# Minibinder mutations against a DUF4369 domain-containing protein

The target is a DUF4369 domain-containing protein from Bacteroidota.

Target sequence: MKKIIIIAISVSIIYSCNNSDRIEKLPSGYEVFYEGGSQNRLLKDNELIIDSGLVECKFKNDYLLVSVDTTYSMNPEKINKKNLKYFIQDFKKDNTIKRISYIDLQNIIKEKSLEEIDITK

Starting binder: SLEEEIRRILRENIPGIPPEAEEEIAKAIAKAIEEVEKAGEVGKVKTRRFMLPASNGDRWLIQVIIVQTSPDEIFVLIAILLKRRRKPQ

The predicted pose of the binder on its target:
Amino acid sequence: MKKIIIIAISVSIIYSCNNSDRIEKLPSGYEVFYEGGSQNRLLKDNELIIDSGLVECKFKNDYLLVSVDTTYSMNPEKINKKNLKYFIQDFKKDNTIKRISYIDLQNIIKEKSLEEIDITK
Amino acid sequence: SLEEEIRRILRENIPGIPPEAEEEIAKAIAKAIEEVEKAGEVGKVKTRRFMLPASNGDRWLIQVIIVQTSPDEIFVLIAILLKRRRKPQ
């Protein structure tokens, strides 16, 4: 067994100079904060809904589709769409996003003609 | 265990780290260290980067550098940085 030496260094304050950050506005007060890679955020009416890992967030026909990566990695070696967490909101029925499986989301995309925003692909 | 040692380091250096983030990140770091150990390639550097929420829109950035420094030794640096959100002008 090899000897493993671990050193941890913590720095409390860093100022970000990255100007590539972007905000995308969606219906019903949703906002996507793009911060690079797969660690983006989703807000609604300035309330944090998805605080890390937002990969895609798309809207069409009163449906909001959301995918989330749960690894916290900024170096995704491979993104397998089947391994993401998925959420959906039907704006006619719900006032918040709800968890949905990969397979059930694919079925709803077909049933509701949402192929244009199919985040499972 | 290695994973538990890494979890302790994360808890000690990231106040309020969500339990699921602590677990996932520690697993990934431990896995990367094990991959370096199995490869046995002295001098080859492996890196991992993680980002998770902090308070007030800030983010924690975790940079991990792993290198086998000799046939019997692996060195790991875990740099934990608080990235401040840029203020709107």
């Amino acid at each position: 067994m090899k000897k493993i030496i671990i050193i941890a260094i913590s720095v409390s304050i860093i100022y970000s100079c990255n100007n590539s950050d972007r905000i995308e506005k969606l219906p019903s007060g949703y906002e996507v904060f793009y911060e690079g890679g797969s660690q983006n955020r989703l807000l609604k009416d300035n309330e944090l809904i998805i605080d890390s890992g937002l990969v895609e967030c798309k809207f069409k026909n009163d449906y909001l589709l959301v995918s989330v990566d749960t690894t916290y990695s900024m170096n995704p070696e491979k993104i397998n769409k089947k391994n993401l967490k998925y959420f959906i909101q039907d704006f006619k029925k719900d006032n918040t996003i709800k968890r949905i499986s990969y397979i059930d989301l694919q079925n709803i995309i077909k049933e509701k003609s949402l192929e244009e925003i199919d985040i499972t692909k | 265990s290695l994973e538990e040692e890494i979890r302790r380091i994360l808890r000690e250096n990231i106040p309020g780290i969500p339990p699921e983030a602590e677990e996932e990140i520690a697993k990934a770091i431990a896995k990367a260290i094990e991959e370096v150990e199995k490869a046995g390639e002295v001098g080859k550097v492996k890196t991992r980067r993680f980002m998770l929420p902090a308070s007030n829109g800030d983010r924690w950035l975790i940079q991990v550098i792993i290198v086998q420094t000799s046939p019997d030794e692996i060195f790991v640096l875990i740099a934990i940085l608080l990235k401040r959100r840029r203020k709107p002008q």

All structures and binding changes described here are computational predictions, not experimental observations.

## Helix 2 and strand 3

The first design, Ala21Ser in binder helix 2, is predicted to be neutral. Alanine rests against target Tyr72, whereas the serine hydrogen-bonds to target Asn46 in a shifted pose. Binder Ile25 also moves from target Tyr72 to Asn46, and binder Arg48 finds a salt bridge with target Glu47. Gains and losses apparently cancel, so the starting binder remains the current lead.

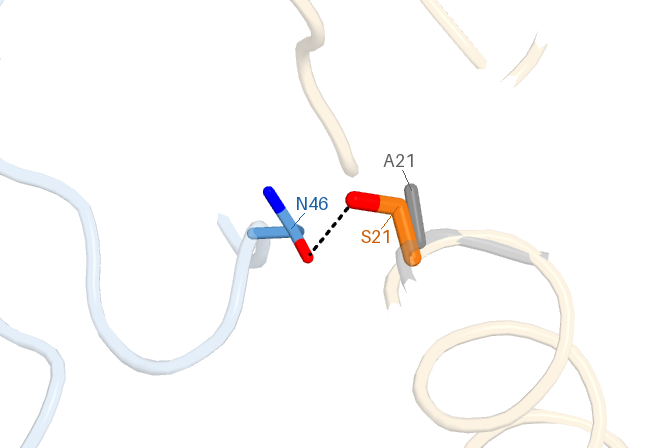
Ala21Ser beside target Asn46, with the old side chain in gray, the new one in orange and the target in blue. The close-ups each come from a single predicted structure, whose polar contacts are dashed; the discussion ignores those that don't recur across predictions.

Glu37Phe, further along helix 2, also leaves predicted binding about the same. The glutamate touches target Lys2 and makes a backbone hydrogen bond with it. Phenylalanine trades that bond for nonpolar contact with target Ile4, while binder Gln68 and Ile74 lose touch with target Lys2. The mutation is not kept.

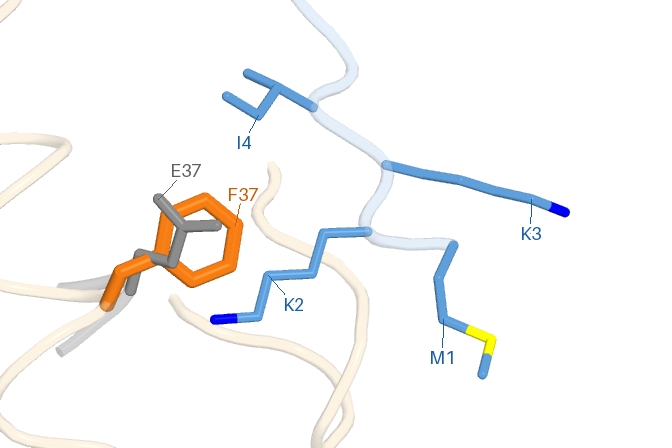
Glu37Phe with target residues Met1 through Ile4.

In strand 3, Ile80Leu is predicted to be neutral and is set aside. Either residue lies against target Ser10 and forms backbone hydrogen bonds with target Ile9 and Val11, although binder Asn13 loses its contact with target Ser10. Main-chain pairing probably matters more here than where the side chain branches.

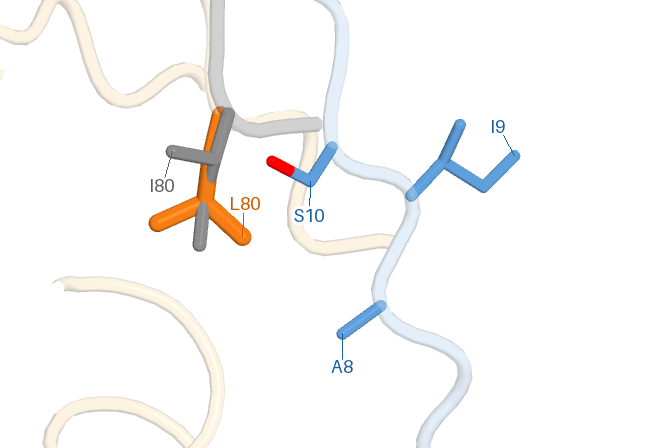
Ile80Leu alongside target Ala8, Ile9 and Ser10.

The charge reversal Arg85Glu, at the end of strand 3, makes no real difference to predicted binding. Arginine forms a salt bridge with target Glu35 but also sits near the like-charged target Arg41. Glutamate gives up both the attraction and the repulsion, and only grazes target Tyr15, Asn19 and Ser20. The pose shifts, bringing binder Glu24 close to another acid, target Asp45. The current lead is unchanged.

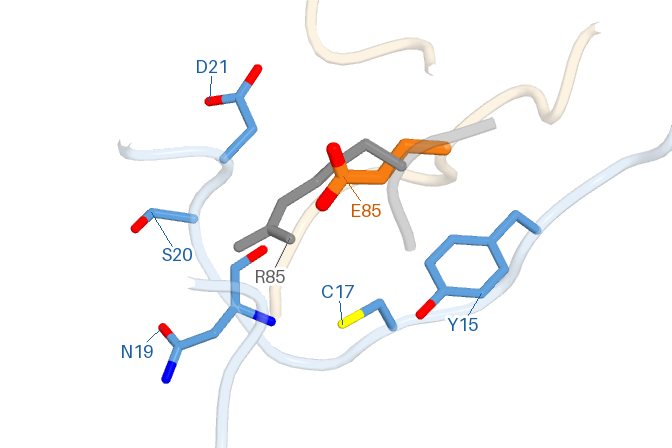
Arg85Glu with target Tyr15, Asn19, Ser20 and their neighbors.

Glu24Lys, back in helix 2, is predicted to boost binding and becomes the current lead. Where glutamate lies against target Tyr72, lysine forms a salt bridge with target Asp45. The binder shifts so that its Ile25 meets target Asn46 and its Arg48 pairs with target Glu47. Similar shifts bring no benefit with Ala21Ser or Arg85Glu, which suggests that the gain comes from putting a positive charge opposite the aspartate.

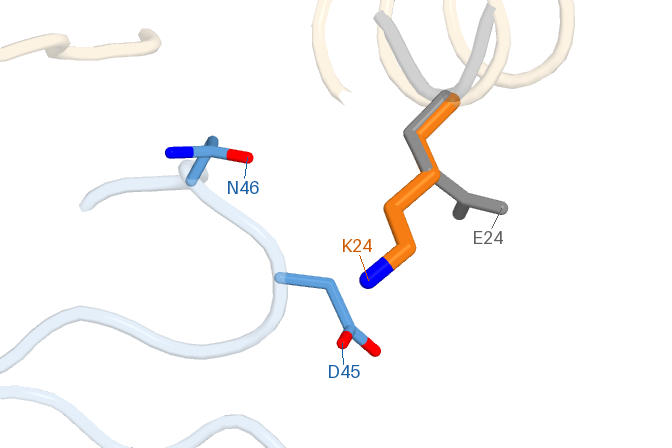
Glu24Lys with target Asp45 and Asn46.

With Lys24 carried forward, Leu81Ile in strand 3 comes out neutral in the prediction. Leucine only brushes target Val11 and Ile13, and isoleucine settles more firmly against the latter. That small change in hydrophobic contact seems to count for little, and the binder keeps Leu81.

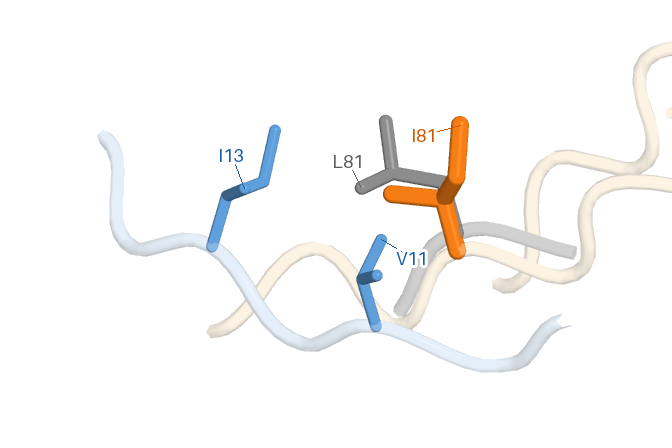
Leu81Ile next to target Val11 and Ile13.

## Across the binder's sheet and tail

Met51Gln, in strand 1, is predicted to be deleterious. In the current lead, the methionine lies against target Phe33 and Arg41 while its backbone hydrogen-bonds to target Asn46. With glutamine, the pose shifts: the residue pairs with the backbone of target Tyr72 and touches target Met74, and binder Lys24 loses its salt bridge. A polar amide is probably a poor replacement for a greasy side chain beside an aromatic ring.

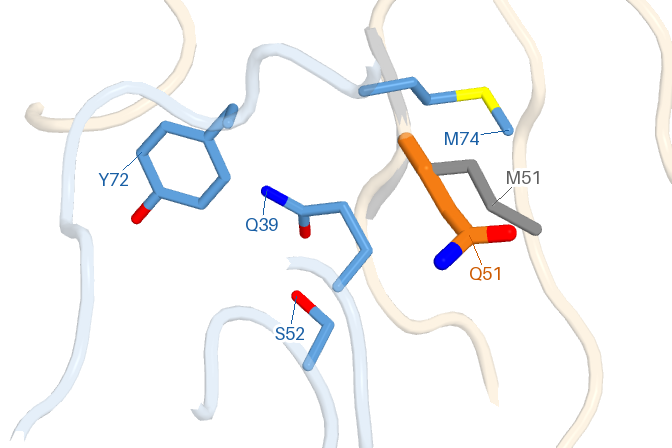
Met51Gln with target Gln39, Ser52, Tyr72 and Met74.

Met51Leu is likewise predicted to diminish binding. Leucine preserves the backbone pairing with target Asn46 and the contact with target Phe33, but exchanges target Arg41 for Leu48 and drops the additional hydrogen bond to that asparagine. Binder Lys83 also leaves target Ile13. Hydrophobicity alone does not seem to be enough, and Met51 stays.

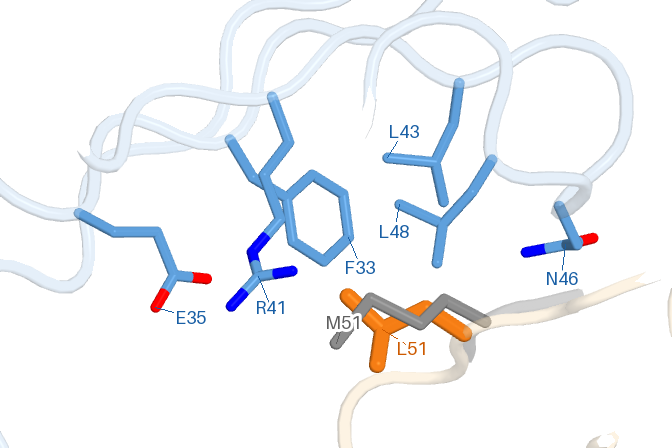
Met51Leu among target Phe33, Arg41, Asn46 and Leu48.

Ile74Leu, early in strand 3, lowers predicted binding and is dropped. Both residues touch target Lys2 and pair with the backbone of target Lys3 and Ile5, so the local contacts offer no explanation. The pose does move back toward target Tyr72, however, and the loss of the bridge between binder Lys24 and target Asp45 may account for the cost.

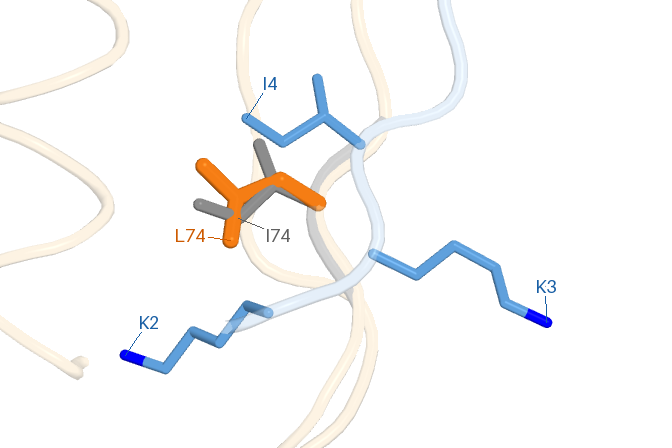
Ile74Leu beside target Lys2, Lys3 and Ile4.

Back in strand 1, Met51Ile is predicted to be deleterious. Isoleucine retains methionine's contacts with target Phe33, Arg41 and Asn46 and even adds target Leu43, though binder Lys83 again loses target Ile13. These contacts do not clearly explain the result. One reading that fits glutamine, leucine and isoleucine alike is that the site prefers a side chain that is both nonpolar and unbranched, so the current lead keeps its methionine.

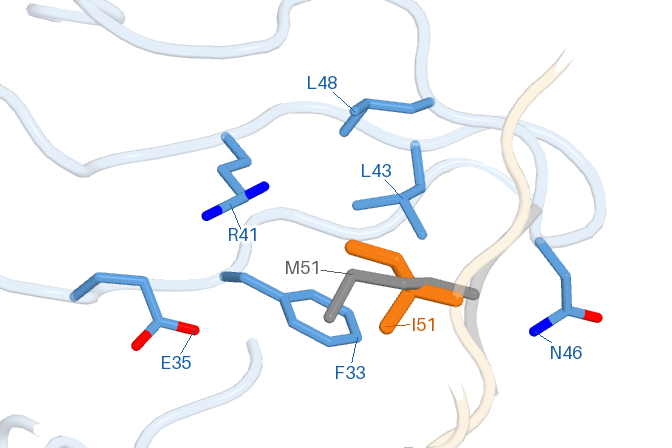
Met51Ile among target Phe33, Arg41, Leu43 and Asn46.

In the binder's tail, Lys87Val is predicted to diminish binding. Lysine makes only glancing contact with target Cys17 and Asn19, and valine has no consistent partner. Elsewhere, binder Arg48 loses close packing with target Glu47, as does binder Arg86 with target Ile14. The penalty may therefore be indirect, and Lys87 is retained.

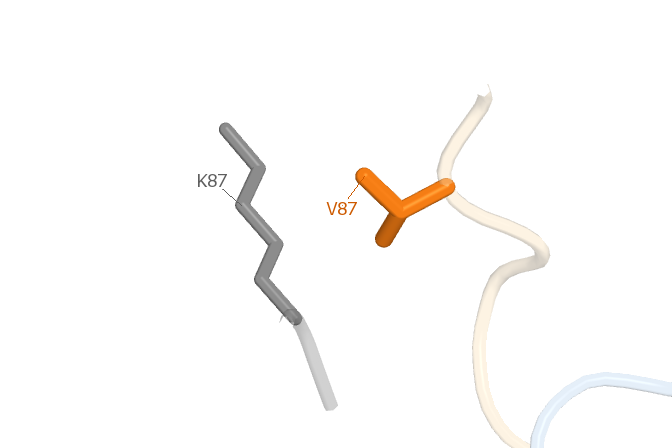
Lys87Val, with no target residue near enough to be drawn.

Arg59Tyr in strand 2 is predicted to be deleterious, and the model cannot place this design on the target with confidence. Arginine does two jobs in the current lead, lying against target Ile23 and Phe33 and forming a salt bridge with target Glu35. Tyrosine cannot supply the charge, a plausible cause, but its own contacts are too uncertain to interpret. Arg59 stays.

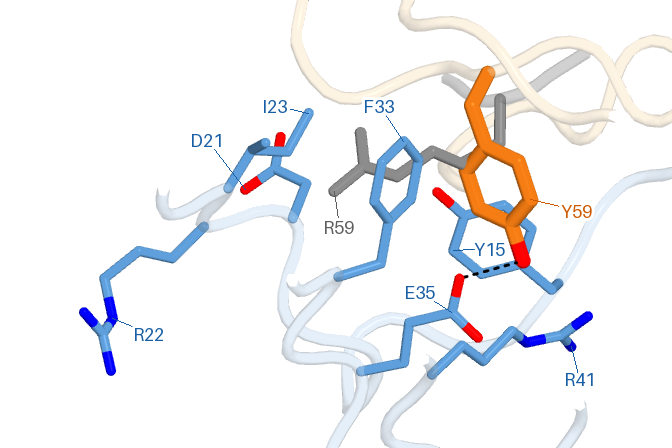
Arg59Tyr with target Ile23, Phe33, Glu35 and surrounding residues.

Trimming a strand 3 side chain with Arg84Ala weakens predicted binding. Arginine touches target Ile14 and makes backbone hydrogen bonds with target Ile13 and Tyr15. Alanine keeps only the first contact, and the pose shifts, breaking binder Lys24's salt bridge. Since alanine has the same backbone groups, the long side chain presumably helps hold the strand in position. The current lead stands.

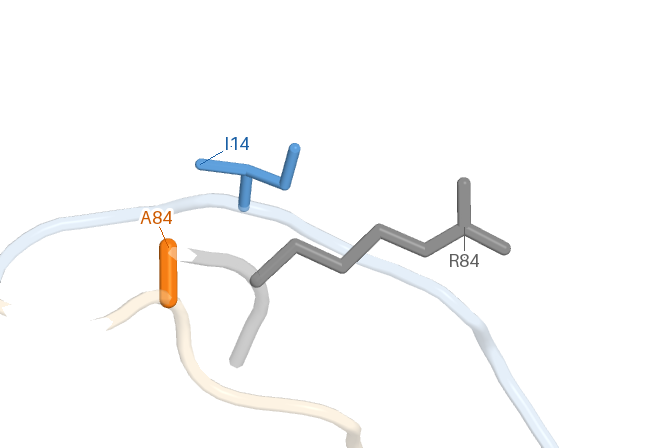
Arg84Ala next to target Ile14.

## Strand 1 and helix 1

Leu52Lys is predicted to diminish binding, with no reliable pose for the design. The leucine, in strand 1, rests against target Asn46, the residue that also pairs with binder Met51. A charge here might disturb that arrangement or the binder's own packing, but the model cannot settle which. The mutation is discarded.

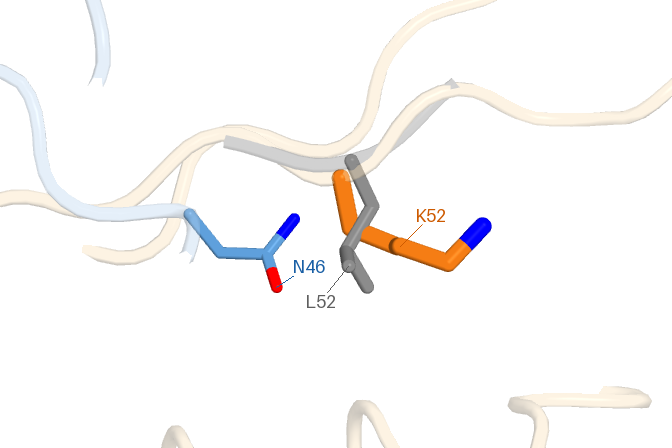
Leu52Lys overlaid on the current lead's pose, beside target Asn46.

Arg48Lys, on the same strand, is predicted to be beneficial and joins Lys24 in the current lead. Arginine both lies against target Glu47 and forms a salt bridge with it, while lysine keeps just the bridge. The smaller charged group may fit this pairing more easily, although no new contact accounts for the gain.

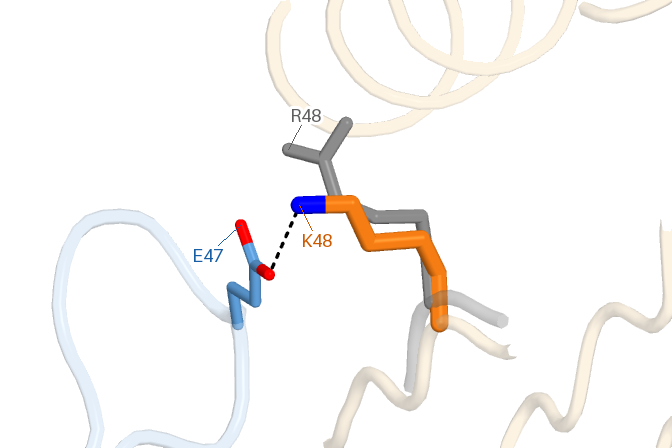
Arg48Lys opposite target Glu47.

In helix 1, Asn13Trp is predicted to be strongly deleterious and is rejected. Asparagine hydrogen-bonds to target Ser10, whereas tryptophan lies across target Ala8 and Ser10 without that bond. Strand 3 suffers too: binder Leu82 and Lys83 lose contact with target Ser12 and Ile13, respectively, and binder Arg84 loses its backbone bond to target Tyr15. The bulky ring may be nudging this target segment away from the binder's sheet.

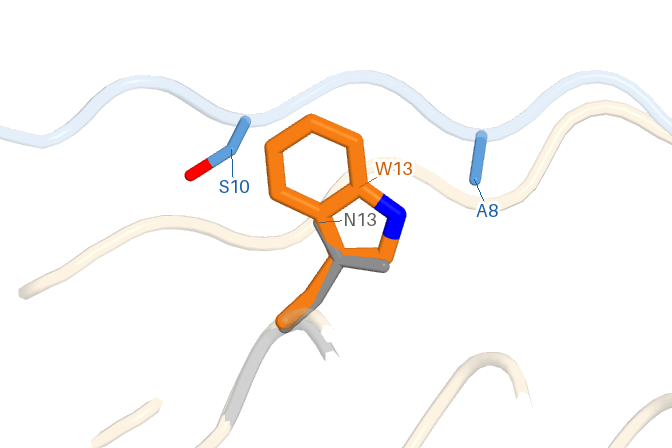
Asn13Trp with target Ala8 and Ser10.

Pro53Val, in strand 1, is predicted to boost binding and is carried forward. Proline touches only target Ile23, while valine reaches both Ile23 and Phe33. Valine also suits a β-strand better, so packing and backbone geometry may both contribute. Other contacts rearrange: binder Arg59 leaves target Phe33, binder Lys83 leaves target Ile13, and binder Arg84 settles against target Tyr15 while losing its backbone bond to target Ile13.

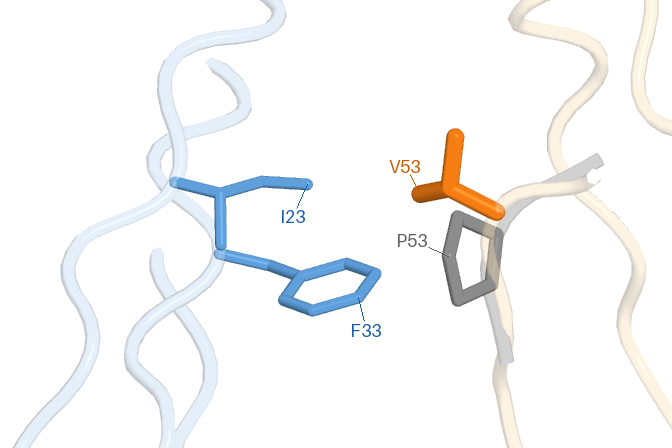
Pro53Val beside target Ile23 and Phe33.

## The interface as a whole

The best design overall is Glu24Lys/Arg48Lys/Pro53Val. It is predicted to bind far better than the starting binder, and its interface is modelled with confidence.

Final binder: SLEEEIRRILRENIPGIPPEAEEKIAKAIAKAIEEVEKAGEVGKVKTKRFMLVASNGDRWLIQVIIVQTSPDEIFVLIAILLKRRRKPQ

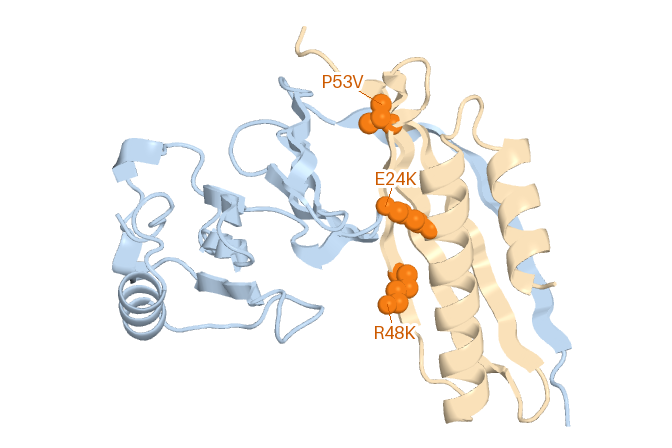
The final complex, with the target in pale blue, the binder in pale orange and the Glu24Lys/Arg48Lys/Pro53Val side chains as orange spheres.

The predictions favor a binder that meets this target's acidic residues with positive charges. Binder Lys24, Lys48, Arg49 and Arg59 pair with target Asp45, Glu47, Asp51 and Glu35, respectively, and lysine is preferred to arginine at position 48. These bridges surround strand 1, where binder Arg49 and Met51 form backbone hydrogen bonds with target Leu48 and Asn46, supported by packing from binder Ile25 and Phe50. The hydrophobic patch of target Ile23, Phe33, Leu43 and Leu48 is best served, among the residues tried, by a flexible methionine at binder position 51 and a compact valine at 53. At position 84, a long arginine lying against target Tyr15 is favored over alanine.

The same predictions argue against polar or branched replacements for binder Met51, lysine at 52, tyrosine in place of the charged Arg59, and especially a bulky tryptophan at 13. They also favor leaving binder Ile74 and Lys87 alone, even though their direct contacts do little to explain why.